# Designing a minibinder for a DinB family protein

The target, a DinB family protein from Staphylococcus equorum: MNHNEYEWIKQTRQILLDQCRDLQEDELTKVFEFGFQSIRDSLVHVAGCYHAWLGSFVLSEVSSPLITKEVIETMDIEDIQHYFNQADLYVDRVFEQFTGKIDETIEKELPWKMNSGLVRKTPQQLLIHSITHEFHHKGQIVAMLRLLGYTPENTDILGLN

The starting binder, 92 residues long: GEDEEDAELLRLVIKDLLKNARRAVLFFKILLRREIESGNKSSESLVSEFYSFYESAVEDADEVFKLAKKNGVLDDEEIKKAKDYFLEWMAF

This is the structural model for those sequences.
Amino acid sequence: MNHNEYEWIKQTRQILLDQCRDLQEDELTKVFEFGFQSIRDSLVHVAGCYHAWLGSFVLSEVSSPLITKEVIETMDIEDIQHYFNQADLYVDRVFEQFTGKIDETIEKELPWKMNSGLVRKTPQQLLIHSITHEFHHKGQIVAMLRLLGYTPENTDILGLN
Amino acid sequence: GEDEEDAELLRLVIKDLLKNARRAVLFFKILLRREIESGNKSSESLVSEFYSFYESAVEDADEVFKLAKKNGVLDDEEIKKAKDYFLEWMAF
């Protein structure tokens, strides 16, 4: 995967985030019987995957990458946007620092979990994992928007249609 | 009525889930094509992540199919056909 393909992911995510700005607080935080609880929880969970695998495991820039449940309860959509902006910086740094090394194995314990044992992953695996994780939860968030009575915006990767 | 509106809403949710899955597959096909053309061995990792996404997408669809059955939107035969279509569409 290259930086241009990640740029497509960012652009489609921004369409979703912009639509979520129109939600009232009780819509953003509504708990559904499927998916990852609420739209807020789902969005934070998506960004958290980038923070954990790229910011913490690959880059070793943060030791506690995941937001606690208590902090999530205080976040609005602009806090979520900021969390994603930091995730994008981690992705940029992975492309920059692992040029020519993106397929080299990193073997270490998870920085955020005691006694995880040794984990063997490449930066490329973790980029792909984070993006597939985002696609999965995007489907759930789009479903939640539909159930709230909104017509989901087109979040296609524009260059592919 | 309310039951008819709920039925239409669930049909739209199913359509939205299928549309998102199709978009994901199109993106992954582009990445996979590049890995094959470059002879890169990391194509196994890409296929593994795609199967993980595929399983998760099927699980999400199953939850919505359960809601559709509970509300009388789809019967068992219709659910089977929709699921078979979803699985077939996701195949390479």

The binder's first two helices lie across a largely helical site. The target's Ile128, Thr132, Phe135 and His136 form its middle, with Ala143, Arg146 and Leu147 toward one end and Glu5, Trp8 and Ile9 toward the other. Loops supply Glu33, Phe34 and Asp156.

All structures and outcomes here are computed predictions, not measurements. Each design is built from the current lead, initially the starting binder, and compared with it. Mutated residues always belong to the binder, and their contact partners to the target.

## Design 1

Problem: Phe53 rests against the target's Thr132, Phe135 and His136, while Ser42 and Leu67 only graze the target. What do S42R, F53L and L67Q do?

Solution: The design comes out far behind in the prediction. Arg42 hydrogen-bonds to the Asp103 backbone, but Leu53 reaches only His136. Losing the broad aromatic ring plausibly contributes.

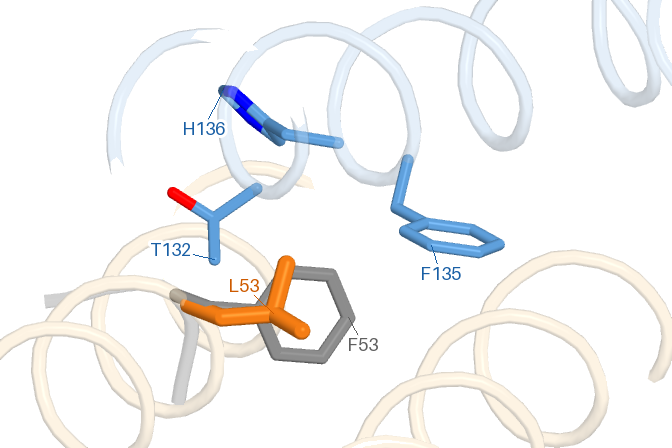
F53L beside the target's Thr132, Phe135 and His136, with the old side chain gray, the new one orange and target residues blue. These views use one predicted model apiece and draw its polar contacts as dashes; the text goes by what most predictions agree on, which may be fewer bonds.

## Design 2

Problem: Leu9 meets the target's Arg146 and Leu147, Glu35 is peripheral, and Glu49 lies against Ile128 and hydrogen-bonds to His129. How do L9D, E35Y and E49R fare?

Solution: They fall far behind, with no reliably modelled complex. Placing a charge beside Leu147 or reversing one beside His129 could be responsible.

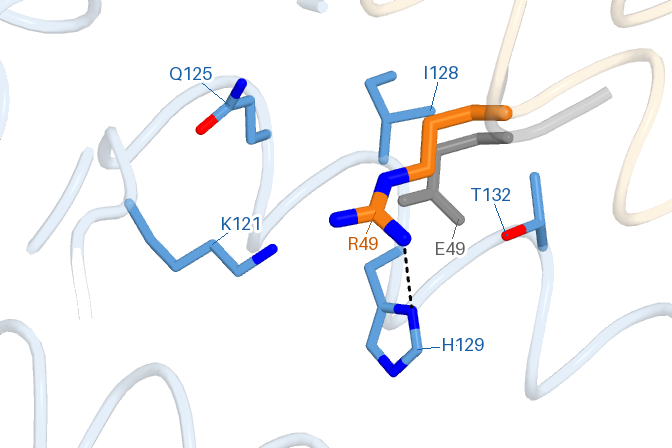
E49R with the target's Lys121, Gln125, Ile128 and His129.

## Design 3

Problem: Leu12 touches the target's Arg146, Phe27 nestles among Glu5, Trp8, Ile9, Phe135 and Ile157, and Glu49 bonds to His129. What follows from L12I, F27Y and E49Y?

Solution: The prediction puts this design far behind and cannot place it with confidence. A hydroxyl may suit the greasy pocket around position 27 poorly, but Glu49's carboxylate is gone too.

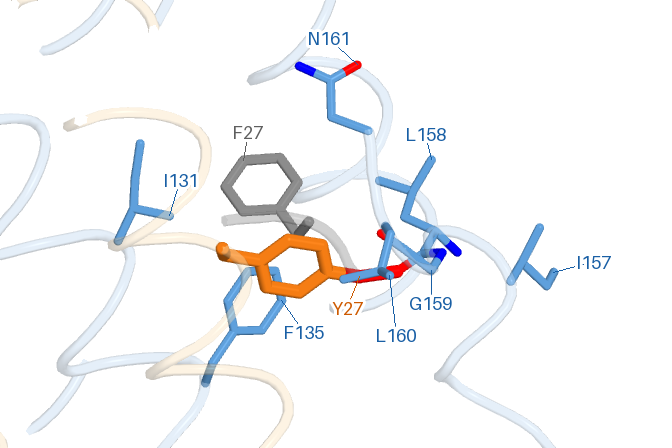
F27Y with the target's Ile131, Phe135, Ile157 and Leu158.

## Design 4

Problem: Arg34 forms a salt bridge with the target's Glu5, Glu49 bonds to His129, and Leu67 skims Glu33. What about R34P, E49D and L67R?

Solution: This combination comes out far behind. Asp49 keeps the His129 bond, but the salt bridge disappears and the binder shifts. Proline, lacking a backbone NH, may disturb the first helix.

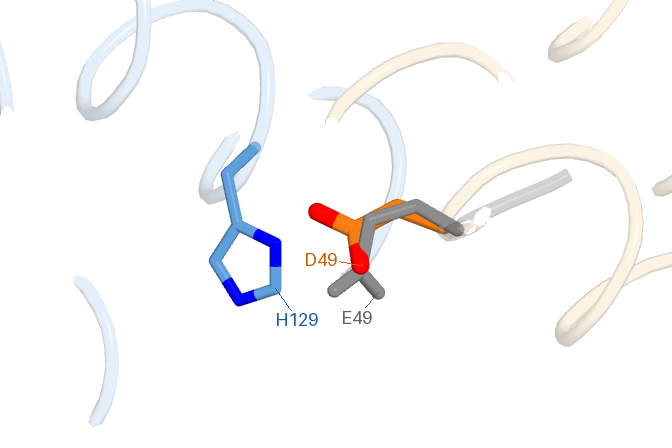
E49D near the target's His129, with the old binder overlaid on the new pose.

## Design 5

Problem: Leu17 covers the target's Gly139, Ser45 touches Gln125, and Val64 has no lasting partner. What happens with L17F, S45P and V64L?

Solution: The design comes out ahead in the prediction and becomes the current lead, carrying all three mutations forward. Phe17 and Pro45 keep the old partners, while Leu64 reaches the target's Phe34. Larger nonpolar side chains may fill the interface better, and proline can suit a helix start, but their shares cannot be separated.

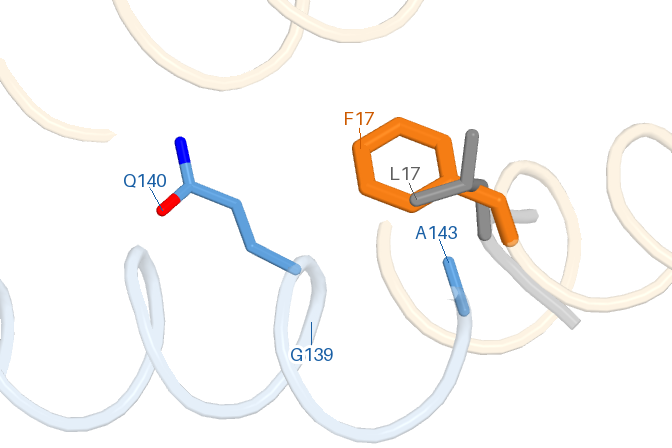
L17F with the target's Gly139, Gln140 and Ala143.

## Design 6

Problem: Phe28 lies on the target's Thr132 and Phe135, Glu63 contacts Phe34 and the Gly35 backbone, and Leu67 skims Glu33. Where do F28A, E63R and L67K leave the design?

Solution: Far behind the current lead, with its placement uncertain. Two new positive charges near one target loop may matter, but no contacts are available to settle the cause.

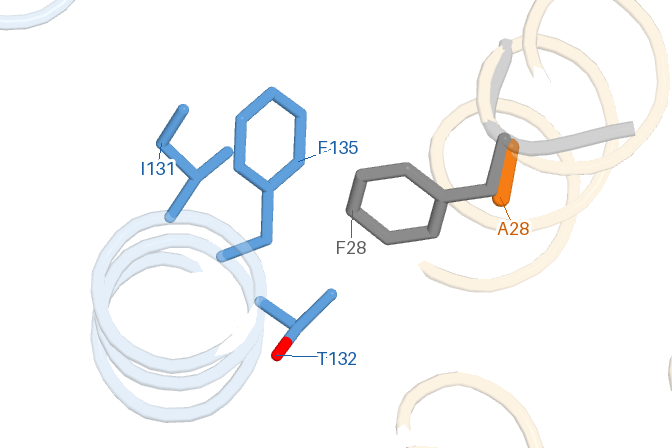
F28A with the target's Ile131, Thr132 and Phe135, the variant overlaid on the earlier pose.

## Design 7

Problem: Asp16 pairs with the target's Arg146, Glu49 now bonds to both Gln125 and His129, and Ser56 touches His136. What comes of D16Y, E49S and S56E?

Solution: The result trails far behind, and no dependable complex emerges. Removing two carboxylates that had polar partners is a plausible cause, as is crowding at His136.

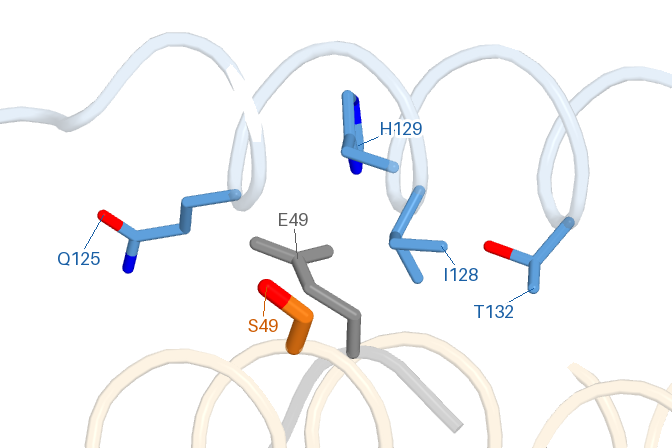
E49S with the target's Gln125, Ile128, His129 and Thr132.

## Design 8

Problem: Phe17 covers the target's Gly139, Phe28 meets Thr132 and Phe135, and Glu49 holds Gln125 and His129. How do F17M, F28R and E49D compare?

Solution: They come out about level, so the current lead stays. The binder shifts: Met17 reaches Phe34, Gln140 and Ala143, Arg28 hydrogen-bonds to His129 and Thr132, and Asp49 forms a salt bridge with Lys121. These new partnerships seem to offset those lost.

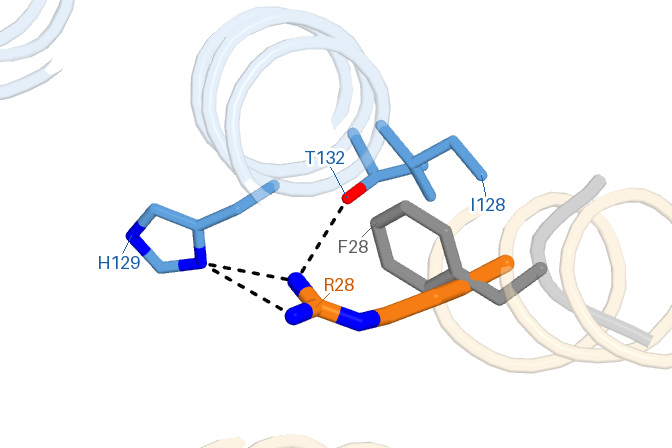
F28R with the target's Ile128, His129 and Thr132, the old binder overlaid on the new pose.

## Design 9

Problem: Leu9 touches the target's Leu147, Phe27 sits among Trp8, Phe135 and Ile157, and Glu49 bonds to Gln125 and His129. What do L9I, F27Y and E49A bring?

Solution: In the prediction they land far behind, without a trustworthy binding position. Alanine cannot make Glu49's hydrogen bonds. Tyr27 again accompanies a change at position 49, so its own effect remains unclear.

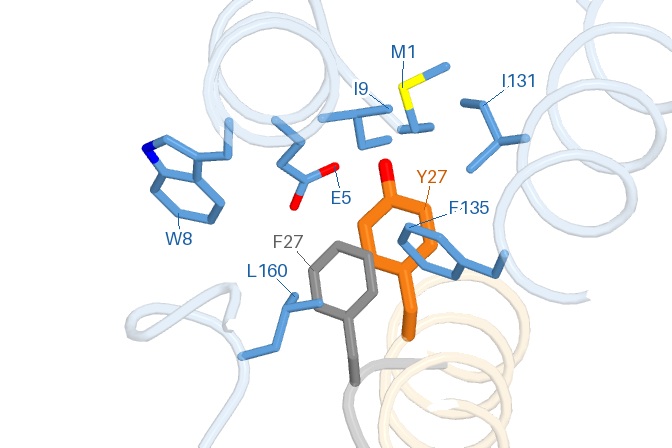
F27Y with the target's Trp8, Ile9, Ile131 and Phe135.

## Design 10

Problem: Leu9 meets the target's Leu147, Glu49 bonds to Gln125 and His129, and Leu67 skims Glu33. What is the effect of L9I, E49N and L67F?

Solution: The design finishes far behind. Ile9 contacts Arg146 instead, Phe67 leans on Glu33, and Asn49 bonds to the Gln125 backbone but no longer to His129. A shorter, neutral amide may be a poor substitute for glutamate here.

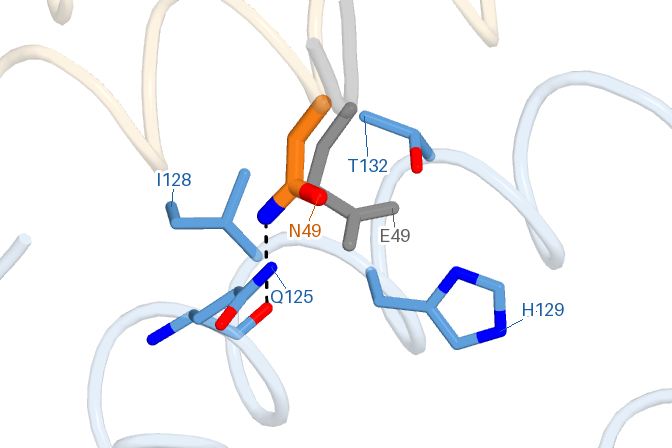
E49N with the target's Gln125, Ile128, His129 and Thr132.

## Design 11

Problem: Val13 sits against the target's Ala143, Arg146 and Leu147, while Asp6 and Asn71 make no persistent contact. What do D6R, V13A and N71R change?

Solution: This design moves ahead in the prediction, and all three mutations pass into the new current lead. Arg71 forms a salt bridge with Glu33, Ala13 keeps valine's partners, and Arg6 stays unengaged. The binder's Leu9, Leu10 and Ile30 gain contacts with Gly149, Leu147 and Leu158, respectively. The charge pair may help, and alanine may let the helix settle closer.

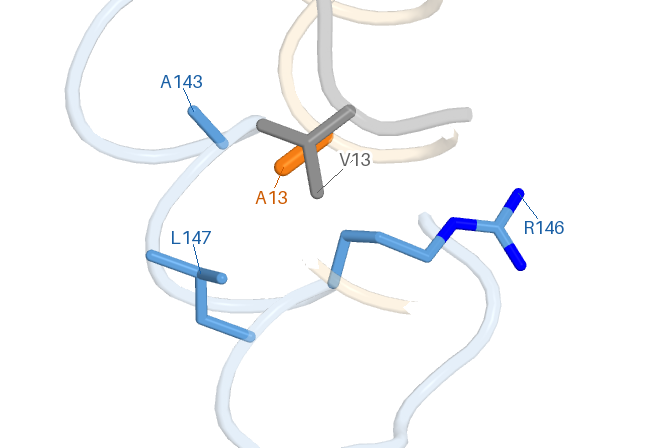
V13A with the target's Ala143, Arg146 and Leu147.

## Design 12

Problem: Ala13 faces the target's Ala143, Arg146 and Leu147, Ala24 faces Phe135, and Pro45 touches Gln125. How do A13D, A24W and P45T turn out?

Solution: They come out far behind, with no convincing arrangement on the target. Both alanines probably occupy tight spaces, unsuited to a buried charge or a bulky indole.

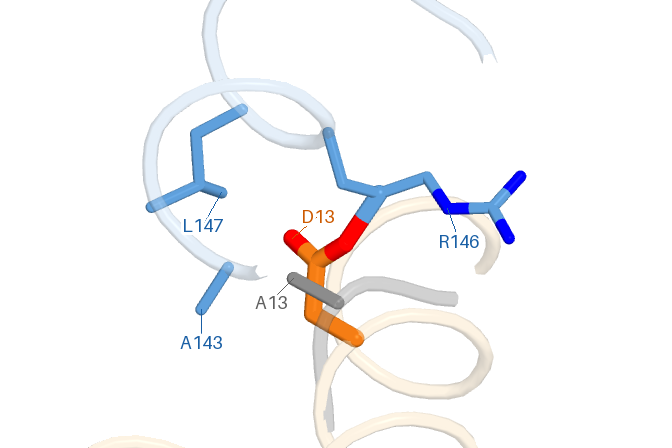
A13D with the target's Ala143, Arg146 and Leu147.

## Design 13

Problem: Asn40 brushes the target's Asp103 and Gln124, Phe53 meets Thr132, Phe135 and His136, and Ala82 has no steady partner. What results from N40S, F53Y and A82M?

Solution: The prediction is roughly a tie, and the current lead stands. Tyr53 retains Phe135 and His136, while Ser40 and Met82 make no stable contact. Keeping the ring probably preserves the central packing.

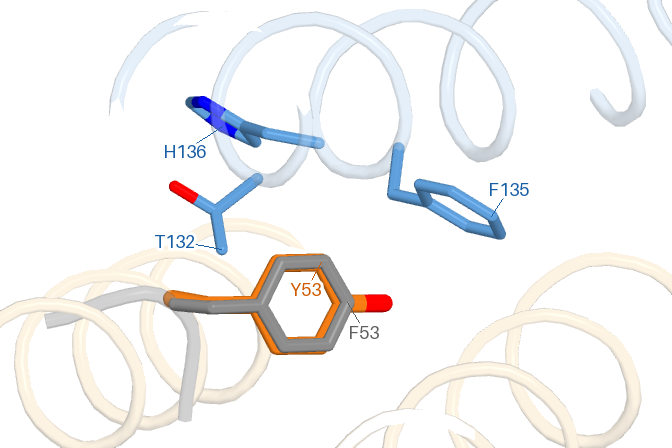
F53Y with the target's Thr132, Phe135 and His136.

## Design 14

Problem: Arg23 pairs with the target's Asp156, Phe27 contacts Trp8, Ile9, Phe135, Ile157 and Leu158, and Leu67 now rests on Glu33. What about R23Q, F27L and L67M?

Solution: Neither ahead nor behind, this design leaves the current lead in place. Gln23 touches Asp156 without a salt bridge, Leu27 keeps Trp8 and Phe135, and Met67 adds Phe34. A fairly large hydrophobic residue appears sufficient at position 27 in this combination.

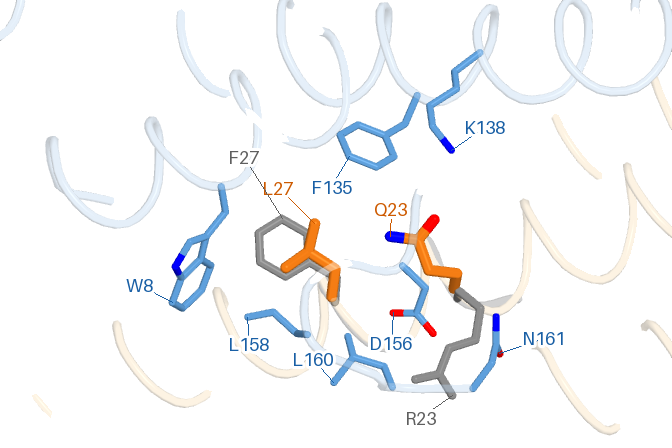
F27L and R23Q with the target's Trp8, Phe135, Asp156 and Leu158.

## Design 15

Problem: Arg23 pairs with the target's Asp156, Phe27 fills the pocket by Trp8 and Phe135, and Phe28 meets Thr132 and Phe135. How do R23K, F27A and F28M perform?

Solution: The design comes out behind. Lys23 preserves the salt bridge and Met28 adds Ile128 to the old partners, but Ala27 hardly reaches the target. The emptied pocket is the likeliest cost, and the binder's Arg34 also loses its salt bridge to Glu5.

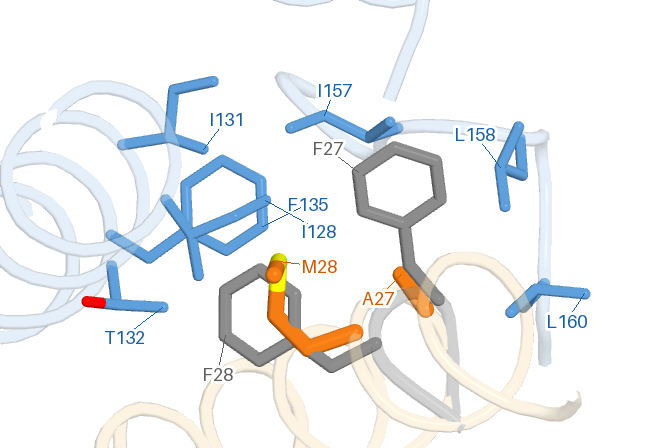
F27A and F28M with the target's Ile128, Thr132, Phe135 and Ile157.

## Design 16

Problem: Phe28 and Phe53 share the target's Thr132 and Phe135, and Asp60 hydrogen-bonds to His136 and Gln140. What follows from F28G, F53Y and D60S?

Solution: The design draws about even and is not carried forward. Gly28 loses contact, but Tyr53 keeps phenylalanine's partners and Ser60 keeps the hydrogen bonds. The binder's Phe50 now reaches Phe135, perhaps compensating for the missing ring.

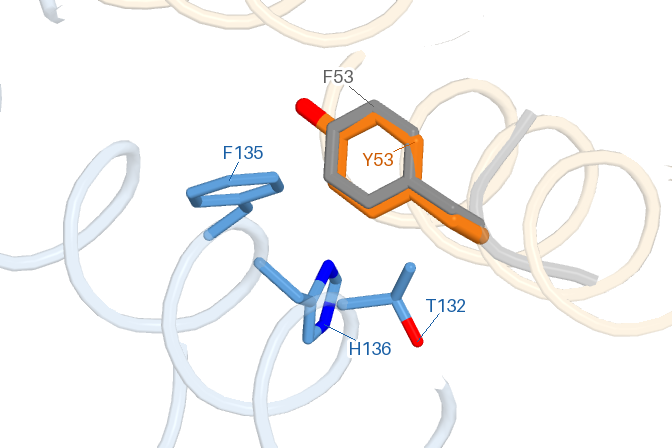
F53Y with the target's Thr132, Phe135 and His136.

## Design 17

Problem: Phe27 and Phe53 both contact the target's Phe135, and Pro45 touches Gln125. What happens with F27R, P45F and F53T?

Solution: The prediction places this design far behind. Phe45 keeps Gln125, but Arg27 turns to Leu158 and Leu160, and Thr53 only grazes Thr132. The binder's Ala24 and Phe28 also lose Phe135, suggesting that the hydrophobic center has come apart.

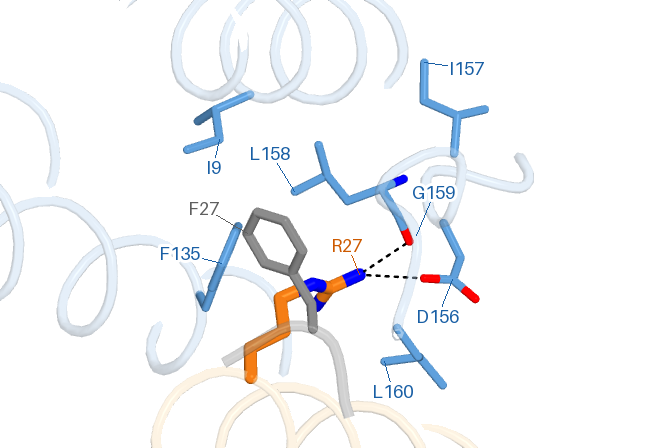
F27R with the target's Ile9, Phe135, Leu158 and Leu160.

## The final design

The best overall is design 11, combining D6R, V13A, L17F, S45P, V64L and N71R. It comes out far ahead of the start, with a confidently predicted interface.

Its sequence: GEDEERAELLRLAIKDFLKNARRAVLFFKILLRREIESGNKSSEPLVSEFYSFYESAVEDADELFKLAKKRGVLDDEEIKKAKDYFLEWMAF

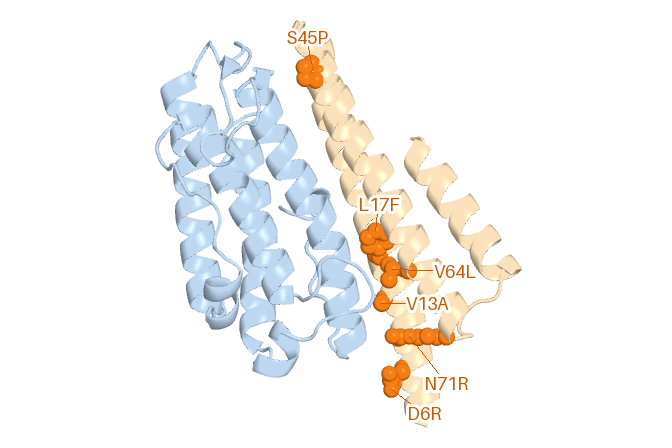
The final complex, with the target pale blue, the binder pale orange and side chains that differ from the start as orange spheres.

## What this target wants

Because mutations always came in groups, these preferences are inferences. The predictions favor hydrophobic cover around the target's Phe135: phenylalanine or leucine at binder position 27, and phenylalanine or tyrosine at 53. Position 28 is more forgiving, with even glycine tolerated in one combination.

They also favor small residues at binder positions 13 and 24, leucine at 9, and sizable nonpolar side chains at 17 and 64. Glutamate is the safest choice at 49, facing the target's Gln125 and His129; only aspartate, in one shifted pose, keeps pace. Around this core, the best design pairs its Asp16 with the target's Arg146 and its Arg71 with Glu33, and hydrogen-bonds to His136 and Gln140 from position 60, where serine also serves.

The predictions argue against a tiny or charged residue at binder position 27, losing the ring at 53, removing the acid at 49, adding charge or bulk at 13 and 24, and placing proline within the first helix.